User: The target is Ubiquitin 3 binding protein But2 C-terminal domain-containing protein, from leotiomyceta.

Target sequence: MLFSTTSLLALAATALASPARRAETVCPAATTLEYAQRVVYAYAQTAPGATYAAFESIPFGVGGKSGACTTVIIPDGTGCQIPVGTTGNGVVQFGTETRQAFSQVTGQYETFPNGTSLIRTNVTLGVRNLVPVPFTFTGEVYLDFNSDCDIYAVRAYAQVPTKVLEQEFQLAGIPIAACTDLPV

Starting minibinder: QRRRFRRRLREARRLRKKLEENKSKYDKYEYKVAKRFIEFAIAYFAAKAKGGDAKDAFKRVATTVTEEEFSRFEERALVFLLAFLDALAQQ

This is the structural model for those sequences.
């Protein structure tokens, strides 16, 4: 009788203590680097279904893939943010789809102590590794991790003229924020 | 300008041929997406090569695609890629 009561109280105290520590740590730079590298790895896959599987293995989305992950494109020389995704699933789909039109993605990496990592990308268009189109663009992709090491935001600065990007989105009827560098 | 769009059109048709020759390297979803992007590029550059405006080219492409996978929200990936194709054509 006495031994059962003591054991149950000890187990309950341990379980209650676990949730309280979640808010005080920053995602370690080694972890953010690993996942930044996995983004570029995902863009290199050529086996059937391998691109999706690689993106799915990256912790996009708060609390899982149905959770929030704000993904924006920020064109050259603008304060414009063009939303292209709002959930972890949306990011995985966007990555898997854009992979099909990239022949090569290379990256250089930086990490920051606040749980952000940066990928400096060089992207060549094409049909995966079959035939490259000789057109290359650069990007700076920030991955923002929370204390649980989920990615809650992707900020992709792309070397593309702001006027072209805004025009195409407006023609598609997709609202975008005002861009400070665009002529009226 | 029309000459650059004709060149891009030929390049897009070559990519379509390469995709078909390598169809087995894709799963069904990947192939469908890759084919859609290439068909978009072909339709876009064909319209631009005839002197068509970007609005008409995009409408034709968007109406042929929106029924299944590029739903209201996810069509932004397609628009993003079309913006790069248009930027390429201007260089």
């Amino acid at each position: 009788m006495l031994f059962s009561t003591t054991s149950l109280l000890a187990l309950a105290a341990t379980a209650l203590a676990s949730p309280a520590r979640r808010a005080e740590t920053v995602c370690p730079a080694a972890t953010t680097l690993e996942y930044a590298q996995r983004v570029v790895y995902a863009y290199a896959q050529t086996a059937p279904g391998a691109t999706y599987a690689a993106f799915e293995s990256i912790p996009f989305g708060v609390g899982g893939k149905s959770g929030a992950c704000t993904t924006v494109i920020i064109p050259d020389g603008t304060g414009c943010q063009i939303p292209v995704g709002t959930t972890g699933n949306g990011v995985v789909q966007f990555g898997t789809e854009t992979r099909q039109a990239f022949s090569q993605v290379t990256g250089q990496y930086e990490t920051f102590p606040n749980g952000t990592s940066l990928i400096r990308t060089n992207v060549t268009l094409g049909v995966r590794n079959l035939v490259p189109v000789p057109f290359t663009f650069t990007g700076e992709v920030y991955l923002d991790f929370n204390s649980d090491c989920d990615i809650y935001a992707v900020r992709a600065y792309a070397q593309v003229p702001t006027k072209v990007l805004e025009q195409e989105f407006q023609l598609a009827g997709i609202p975008i924020a005002a861009c400070t560098d665009l002529p009226v | 300008q029309r000459r650059r769009f004709r060149r891009r059109l030929r390049e897009a048709r070559r990519l379509r041929k390469k995709l078909e020759e390598n169809k087995s390297k894709y799963d069904k979803y990947e192939y469908k997406v890759a084919k859609r992007f290439i068909e978009f590029a072909i339709a876009y550059f064909a319209a631009k090569a005839k002197g068509g405006d970007a609005k008409d080219a995009f409408k034709r492409v968007a109406t042929t695609v929106t029924e299944e996978e590029f739903s209201r929200f996810e069509e932004r990936a397609l628009v993003f890629l079309l913006a790069f194709l248009d930027a390429l054509a201007q260089q």

Expert: All structures and binding outcomes here come from computation rather than measurement.

User: What verdict would you give the binder substitutions E30R and Y44M together?

Expert: Unfavourable; predicted binding drops sharply. Binder E30 forms a salt bridge with target R128, and binder Y44 hydrogen-bonds to target E168. The candidate cannot be placed reliably, but arginine would plausibly repel R128, and methionine lacks the bonding hydroxyl. The starting design remains the reference.

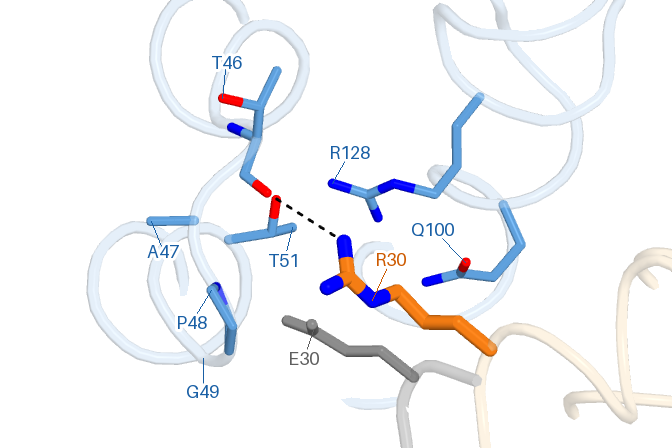
E30R near target P48, G49, Q100 and R128, with the old side chain gray, the new one orange and target residues blue. The close-ups each come from a single predicted structure, whose polar contacts are dashed; the text counts only contacts that most of the models share.

User: If the reference acquires Y29R and A83I, which direction would binding move?

Expert: Far downward, most likely. Binder Y29 hydrogen-bonds to target E97, while binder A83 sits against target L165 and E168. Isoleucine may crowd that spot, but no dependable complex emerges, and neither substitution can be singled out.

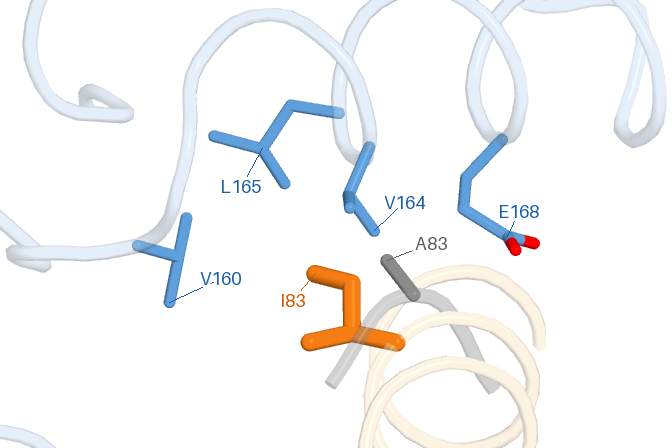
A83I beside target V164, L165 and E168.

User: Does the Y26F, D27F and E30M candidate still hold onto the target as well?

Expert: No, it is predicted to hold far less well, with no clear binding arrangement. In the reference, binder Y26 touches target R128 and L130, and binder D27 and E30 hydrogen-bond to target G49's backbone. Hydrophobic replacements for those acids presumably forfeit these bonds and the salt bridge.

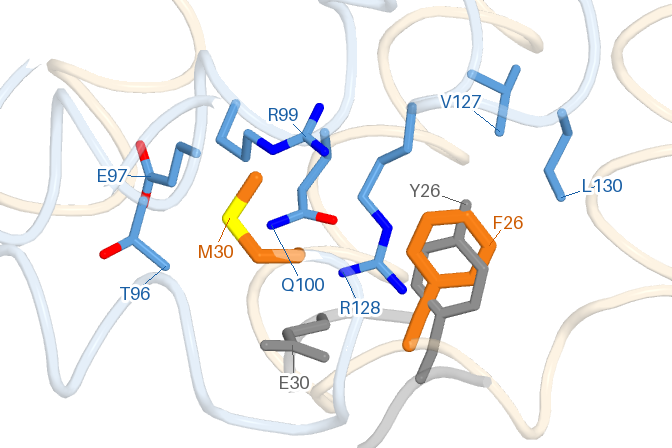
E30M and Y26F overlaid on the reference pose, with target Q100, R128 and L130.

User: Quick check on Y26I, D27N, Y44F and F84Y: gain, loss, or wash?

Expert: A large predicted loss. These alter the binder loop facing target G49 and R128, remove the hydroxyl bonded to target E168, and add one where binder F84 meets hydrophobic target F137 and V160. Any could hurt, and the new contacts are uncertain.

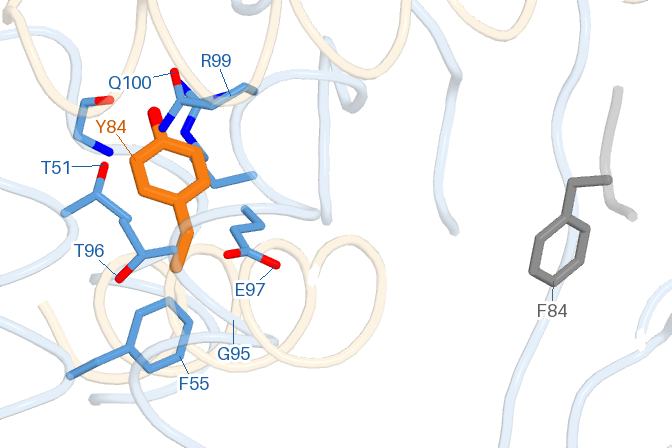
F84Y overlaid on the reference pose, with target F55, E97 and Q100.

User: Where does F84L stand relative to the reference?

Expert: Ahead in predicted binding, so it becomes the reference. On the binder's fourth helix, leucine keeps phenylalanine's contacts with target F137 and V160, while binder L85 and A87 now reach target L125 and V164, respectively. A smaller hydrophobic side chain may let the helix settle better.

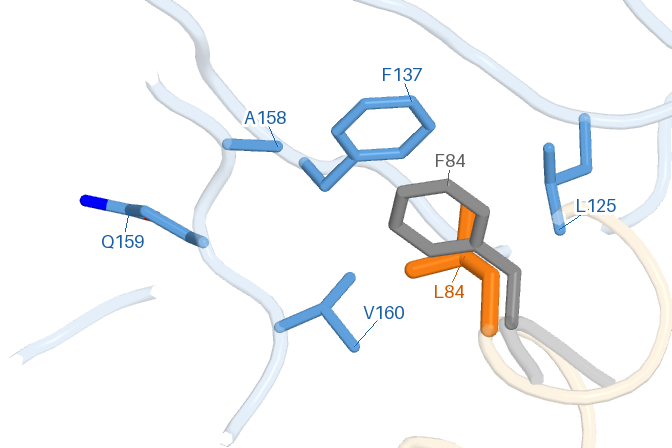
F84L among target L125, F137 and V160.

User: What is your verdict on K25W, V33H, I38Y and A87Y?

Expert: Unfavourable; modelled binding goes down. Binder Y38 adds hydrogen bonds to the backbone of target G126 and V127, and binder Y87 extends to target V160 and P161. But binder position 25 loses its backbone bond to target R128, and position 33 loses target Q100. Those losses may outweigh the additions.

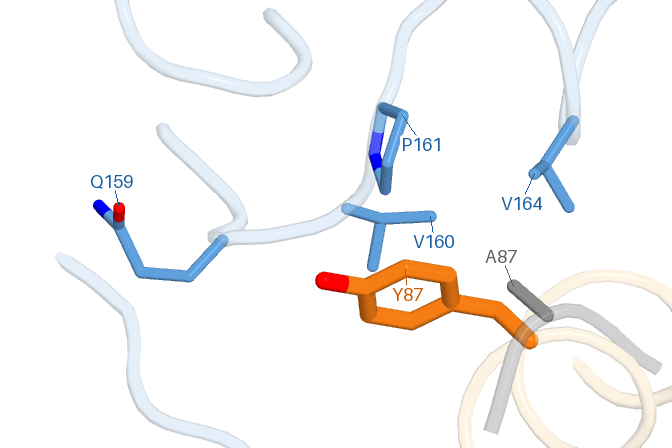
A87Y beside target V160, P161 and V164.

User: Which way would binding move with R8H?

Expert: Steeply downward, according to the prediction, with no trustworthy placement. R8, in the binder's first helix, has no persistent target contact, so the contacts do not explain this.

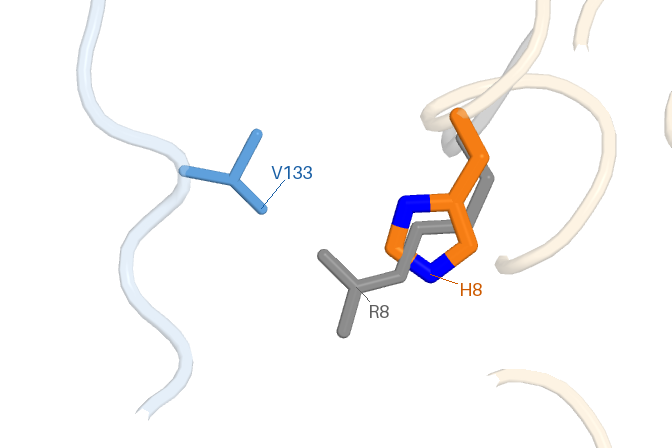
R8H overlaid on the reference pose, with target V133.

User: Does the K18R and F73Q candidate hold on as well as before?

Expert: No, its expected hold is much weaker. Binder K18 rests against target V131, and binder F73 against target V84 and G85. The pair may disturb this packing, but the new geometry is too uncertain to tell.

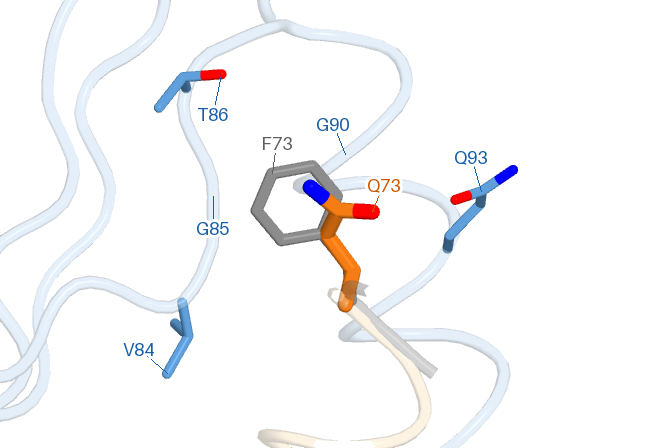
F73Q overlaid on the reference pose, with target V84, G85 and G90.

User: R14E, Y26F, E74L and L88Y: gain, loss, or wash?

Expert: A predicted gain, and all four carry forward. E74L removes a negative charge beside target E97 while keeping the contact. L88Y spreads from target F135 onto V133 and P134. Binder F26 retains target R128 and L130, and position 14 still makes no lasting contact. Less repulsion and broader packing are plausible reasons, though neither is isolated.

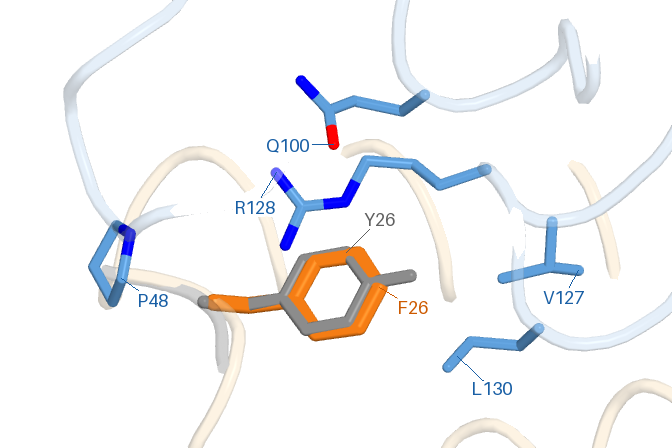
Y26F beside target R128 and L130.

User: Where does Y29K stand against this reference?

Expert: Behind it, by prediction. Binder Y29 lies against target T96 and E97 and hydrogen-bonds to E97, whereas lysine makes no stable contact. An opposite charge apparently cannot replace that fit.

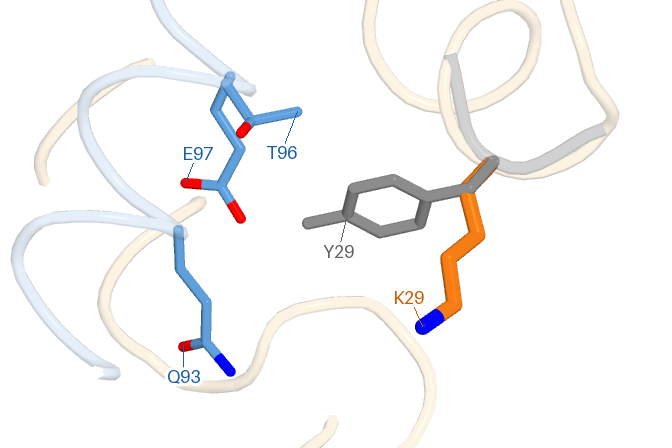
Y29K near target Q93, T96 and E97.

User: How would you judge R76Y?

Expert: Neutral; computed binding is about flat, and the reference keeps R76. Tyrosine loses the hydrogen bond to target P83's backbone but still touches target P83, F169 and I174, trading I82 for V84. Ring packing may offset the missing bond.

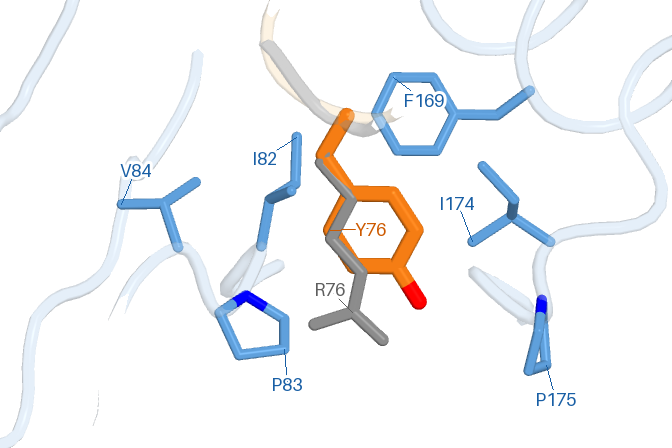
R76Y among target P83, V84, F169 and I174.

User: If the reference acquires A34Y, where would binding go?

Expert: Far downward, most likely. A34, in the binder's second helix, only grazes target Q100. Tyrosine may be too bulky there, though no reliable complex is available to show it.

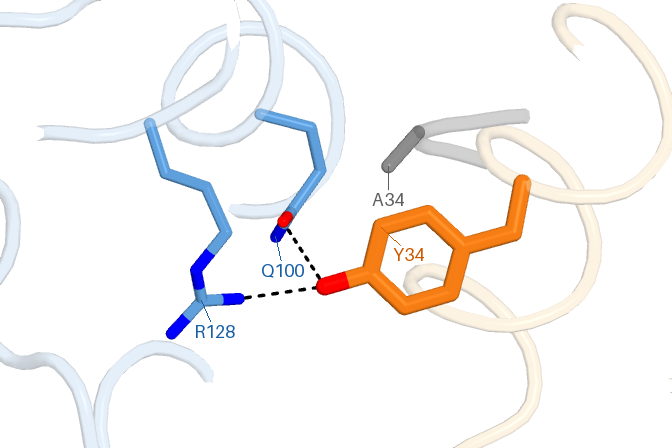
A34Y near target Q100 and R128.

User: Does a candidate with Y29N, S71Y, F80K and L82K hold on as well?

Expert: No, predicted binding is far weaker, and its placement is unresolved. Binder F80 nestles among target I73, F137, A158 and V160, where burying lysine should be costly. The hydrogen bonds from binder Y29 and S71 to target E97 are also at risk, as is binder L82's packing against target E168.

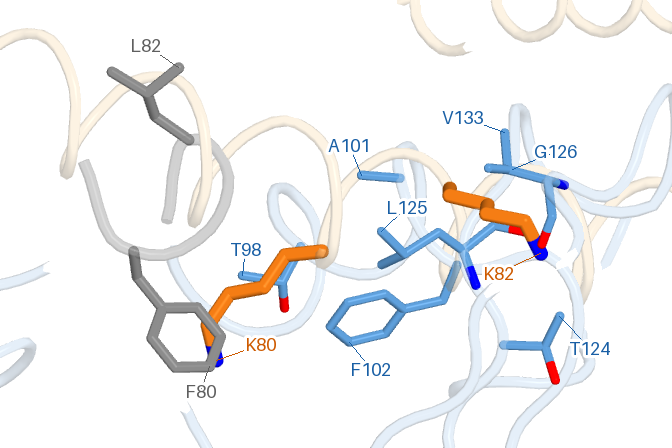
F80K and L82K overlaid on the reference pose, with target A101, F102 and L125.

User: K25Q with Y88W: gain, loss, or wash?

Expert: A computed gain, making this the reference. Binder Q25 keeps the backbone bond to target R128, and binder W88 covers target V133 and F135 but leaves P134. The binder shifts, gaining contacts with target T162, F169 and I176 while losing others, so the benefit may lie in overall seating.

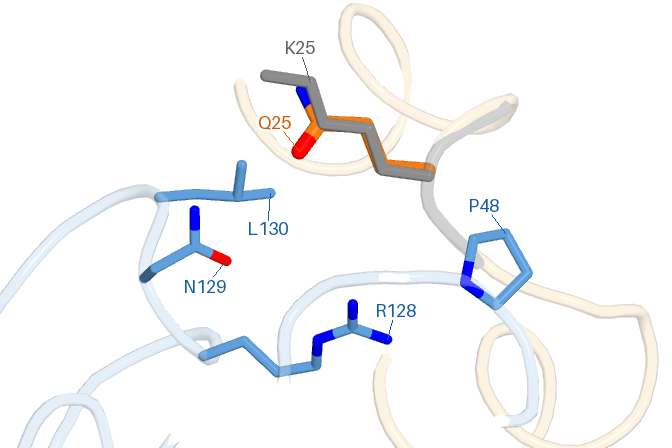
K25Q near target R128, N129 and L130.

User: Where does F37H stand?

Expert: Behind the reference in predicted binding. Histidine keeps phenylalanine's contact with target A101, adds Q100 and hydrogen-bonds to E97's backbone. However, the binder shifts, losing its S71 hydrogen bond to target E97 and contacts with target F169 and I176, which may cost more.

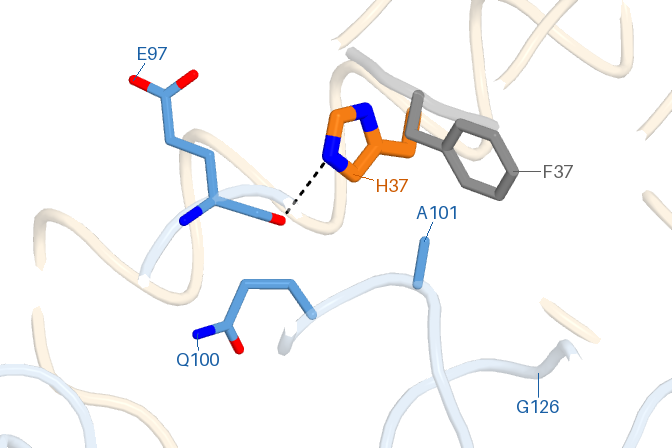
F37H beside target E97, Q100 and A101.

User: What verdict would you give V33S, F37H and F73Q together?

Expert: Favourable; predicted binding rises, and all three join the reference. Binder S33 gives up valine's contact with target Q100 but hydrogen-bonds to E97's backbone, while binder H37 touches target E97 and A101. Binder position 73 exchanges packing against target F94, E97 and T98 for hydrogen bonds to the backbone of V84 and G90. F37H loses alone and F73Q loses alongside K18R, so context appears to matter.

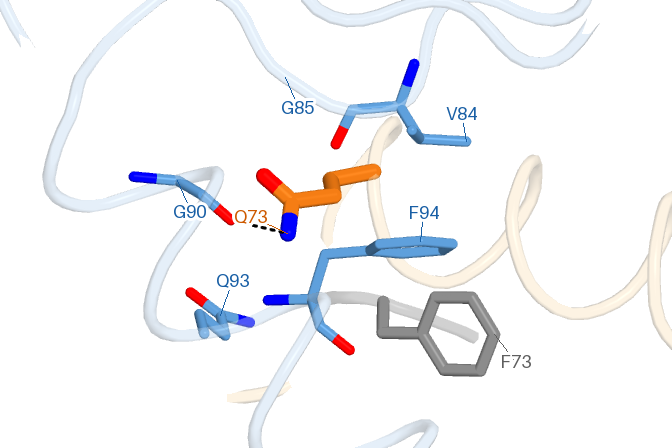
F73Q near target V84, G85 and G90, with the old binder overlaid on the new pose.

User: Which direction would binding move with K55Y and D86I?

Expert: Sharply downward, the prediction says. Binder Y55 keeps target A172 and adds L171; binder I86 keeps target V164 and adds E168. Binder A54 and V79 lose target E168 and L165, respectively, but the contacts hardly explain so large a drop.

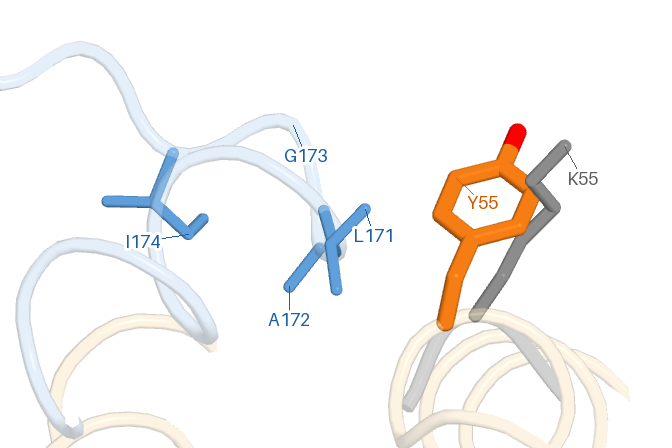
K55Y beside target L171 and A172.

User: Which design is best overall?

Expert: The one carrying R14E, K25Q, Y26F, V33S, F37H, F73Q, E74L, F84L and L88W, predicted to bind far better than the start.

Its sequence: QRRRFRRRLREARELRKKLEENKSQFDKYEYKSAKRHIEFAIAYFAAKAKGGDAKDAFKRVATTVTEEEFSRQLERALVFLLALLDAWAQQ

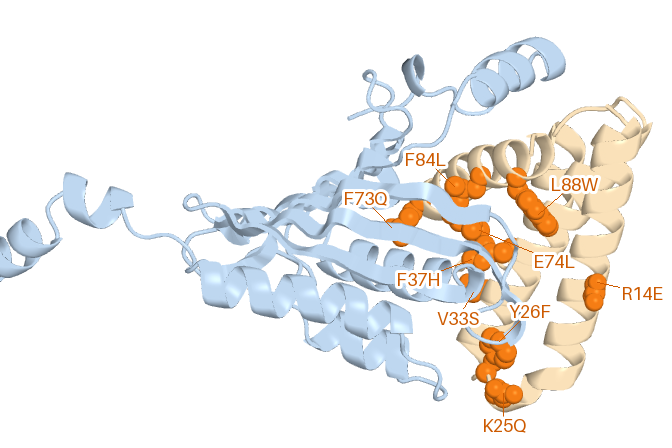
The final complex, with the target pale blue, the binder pale orange and side chains that differ from the start as orange spheres.

User: What does this target want from a binder?

Expert: The predictions favour a hydrophobic face on the binder's fourth helix: F80 and the smaller L84 against target F137 and its neighbours, and a large aromatic at 88 over target V133 and F135.

They also favour specific polar contacts: binder D27 and E30 at target G49, E30 paired with target R128, and binder Y29 at target E97. Binder S33, H37 and Q73 are supported only as a set, and uncharged L74 only within its group. Position 76 accepts arginine or tyrosine.

On the binder, they disfavour lysine at 29, tyrosine at 34, F37H alone and, for unclear reasons, R8H and the K55Y and D86I pair. Combinations that remove the acids at 27 and 30 or put a charge at 80 are also predicted to bind much less well.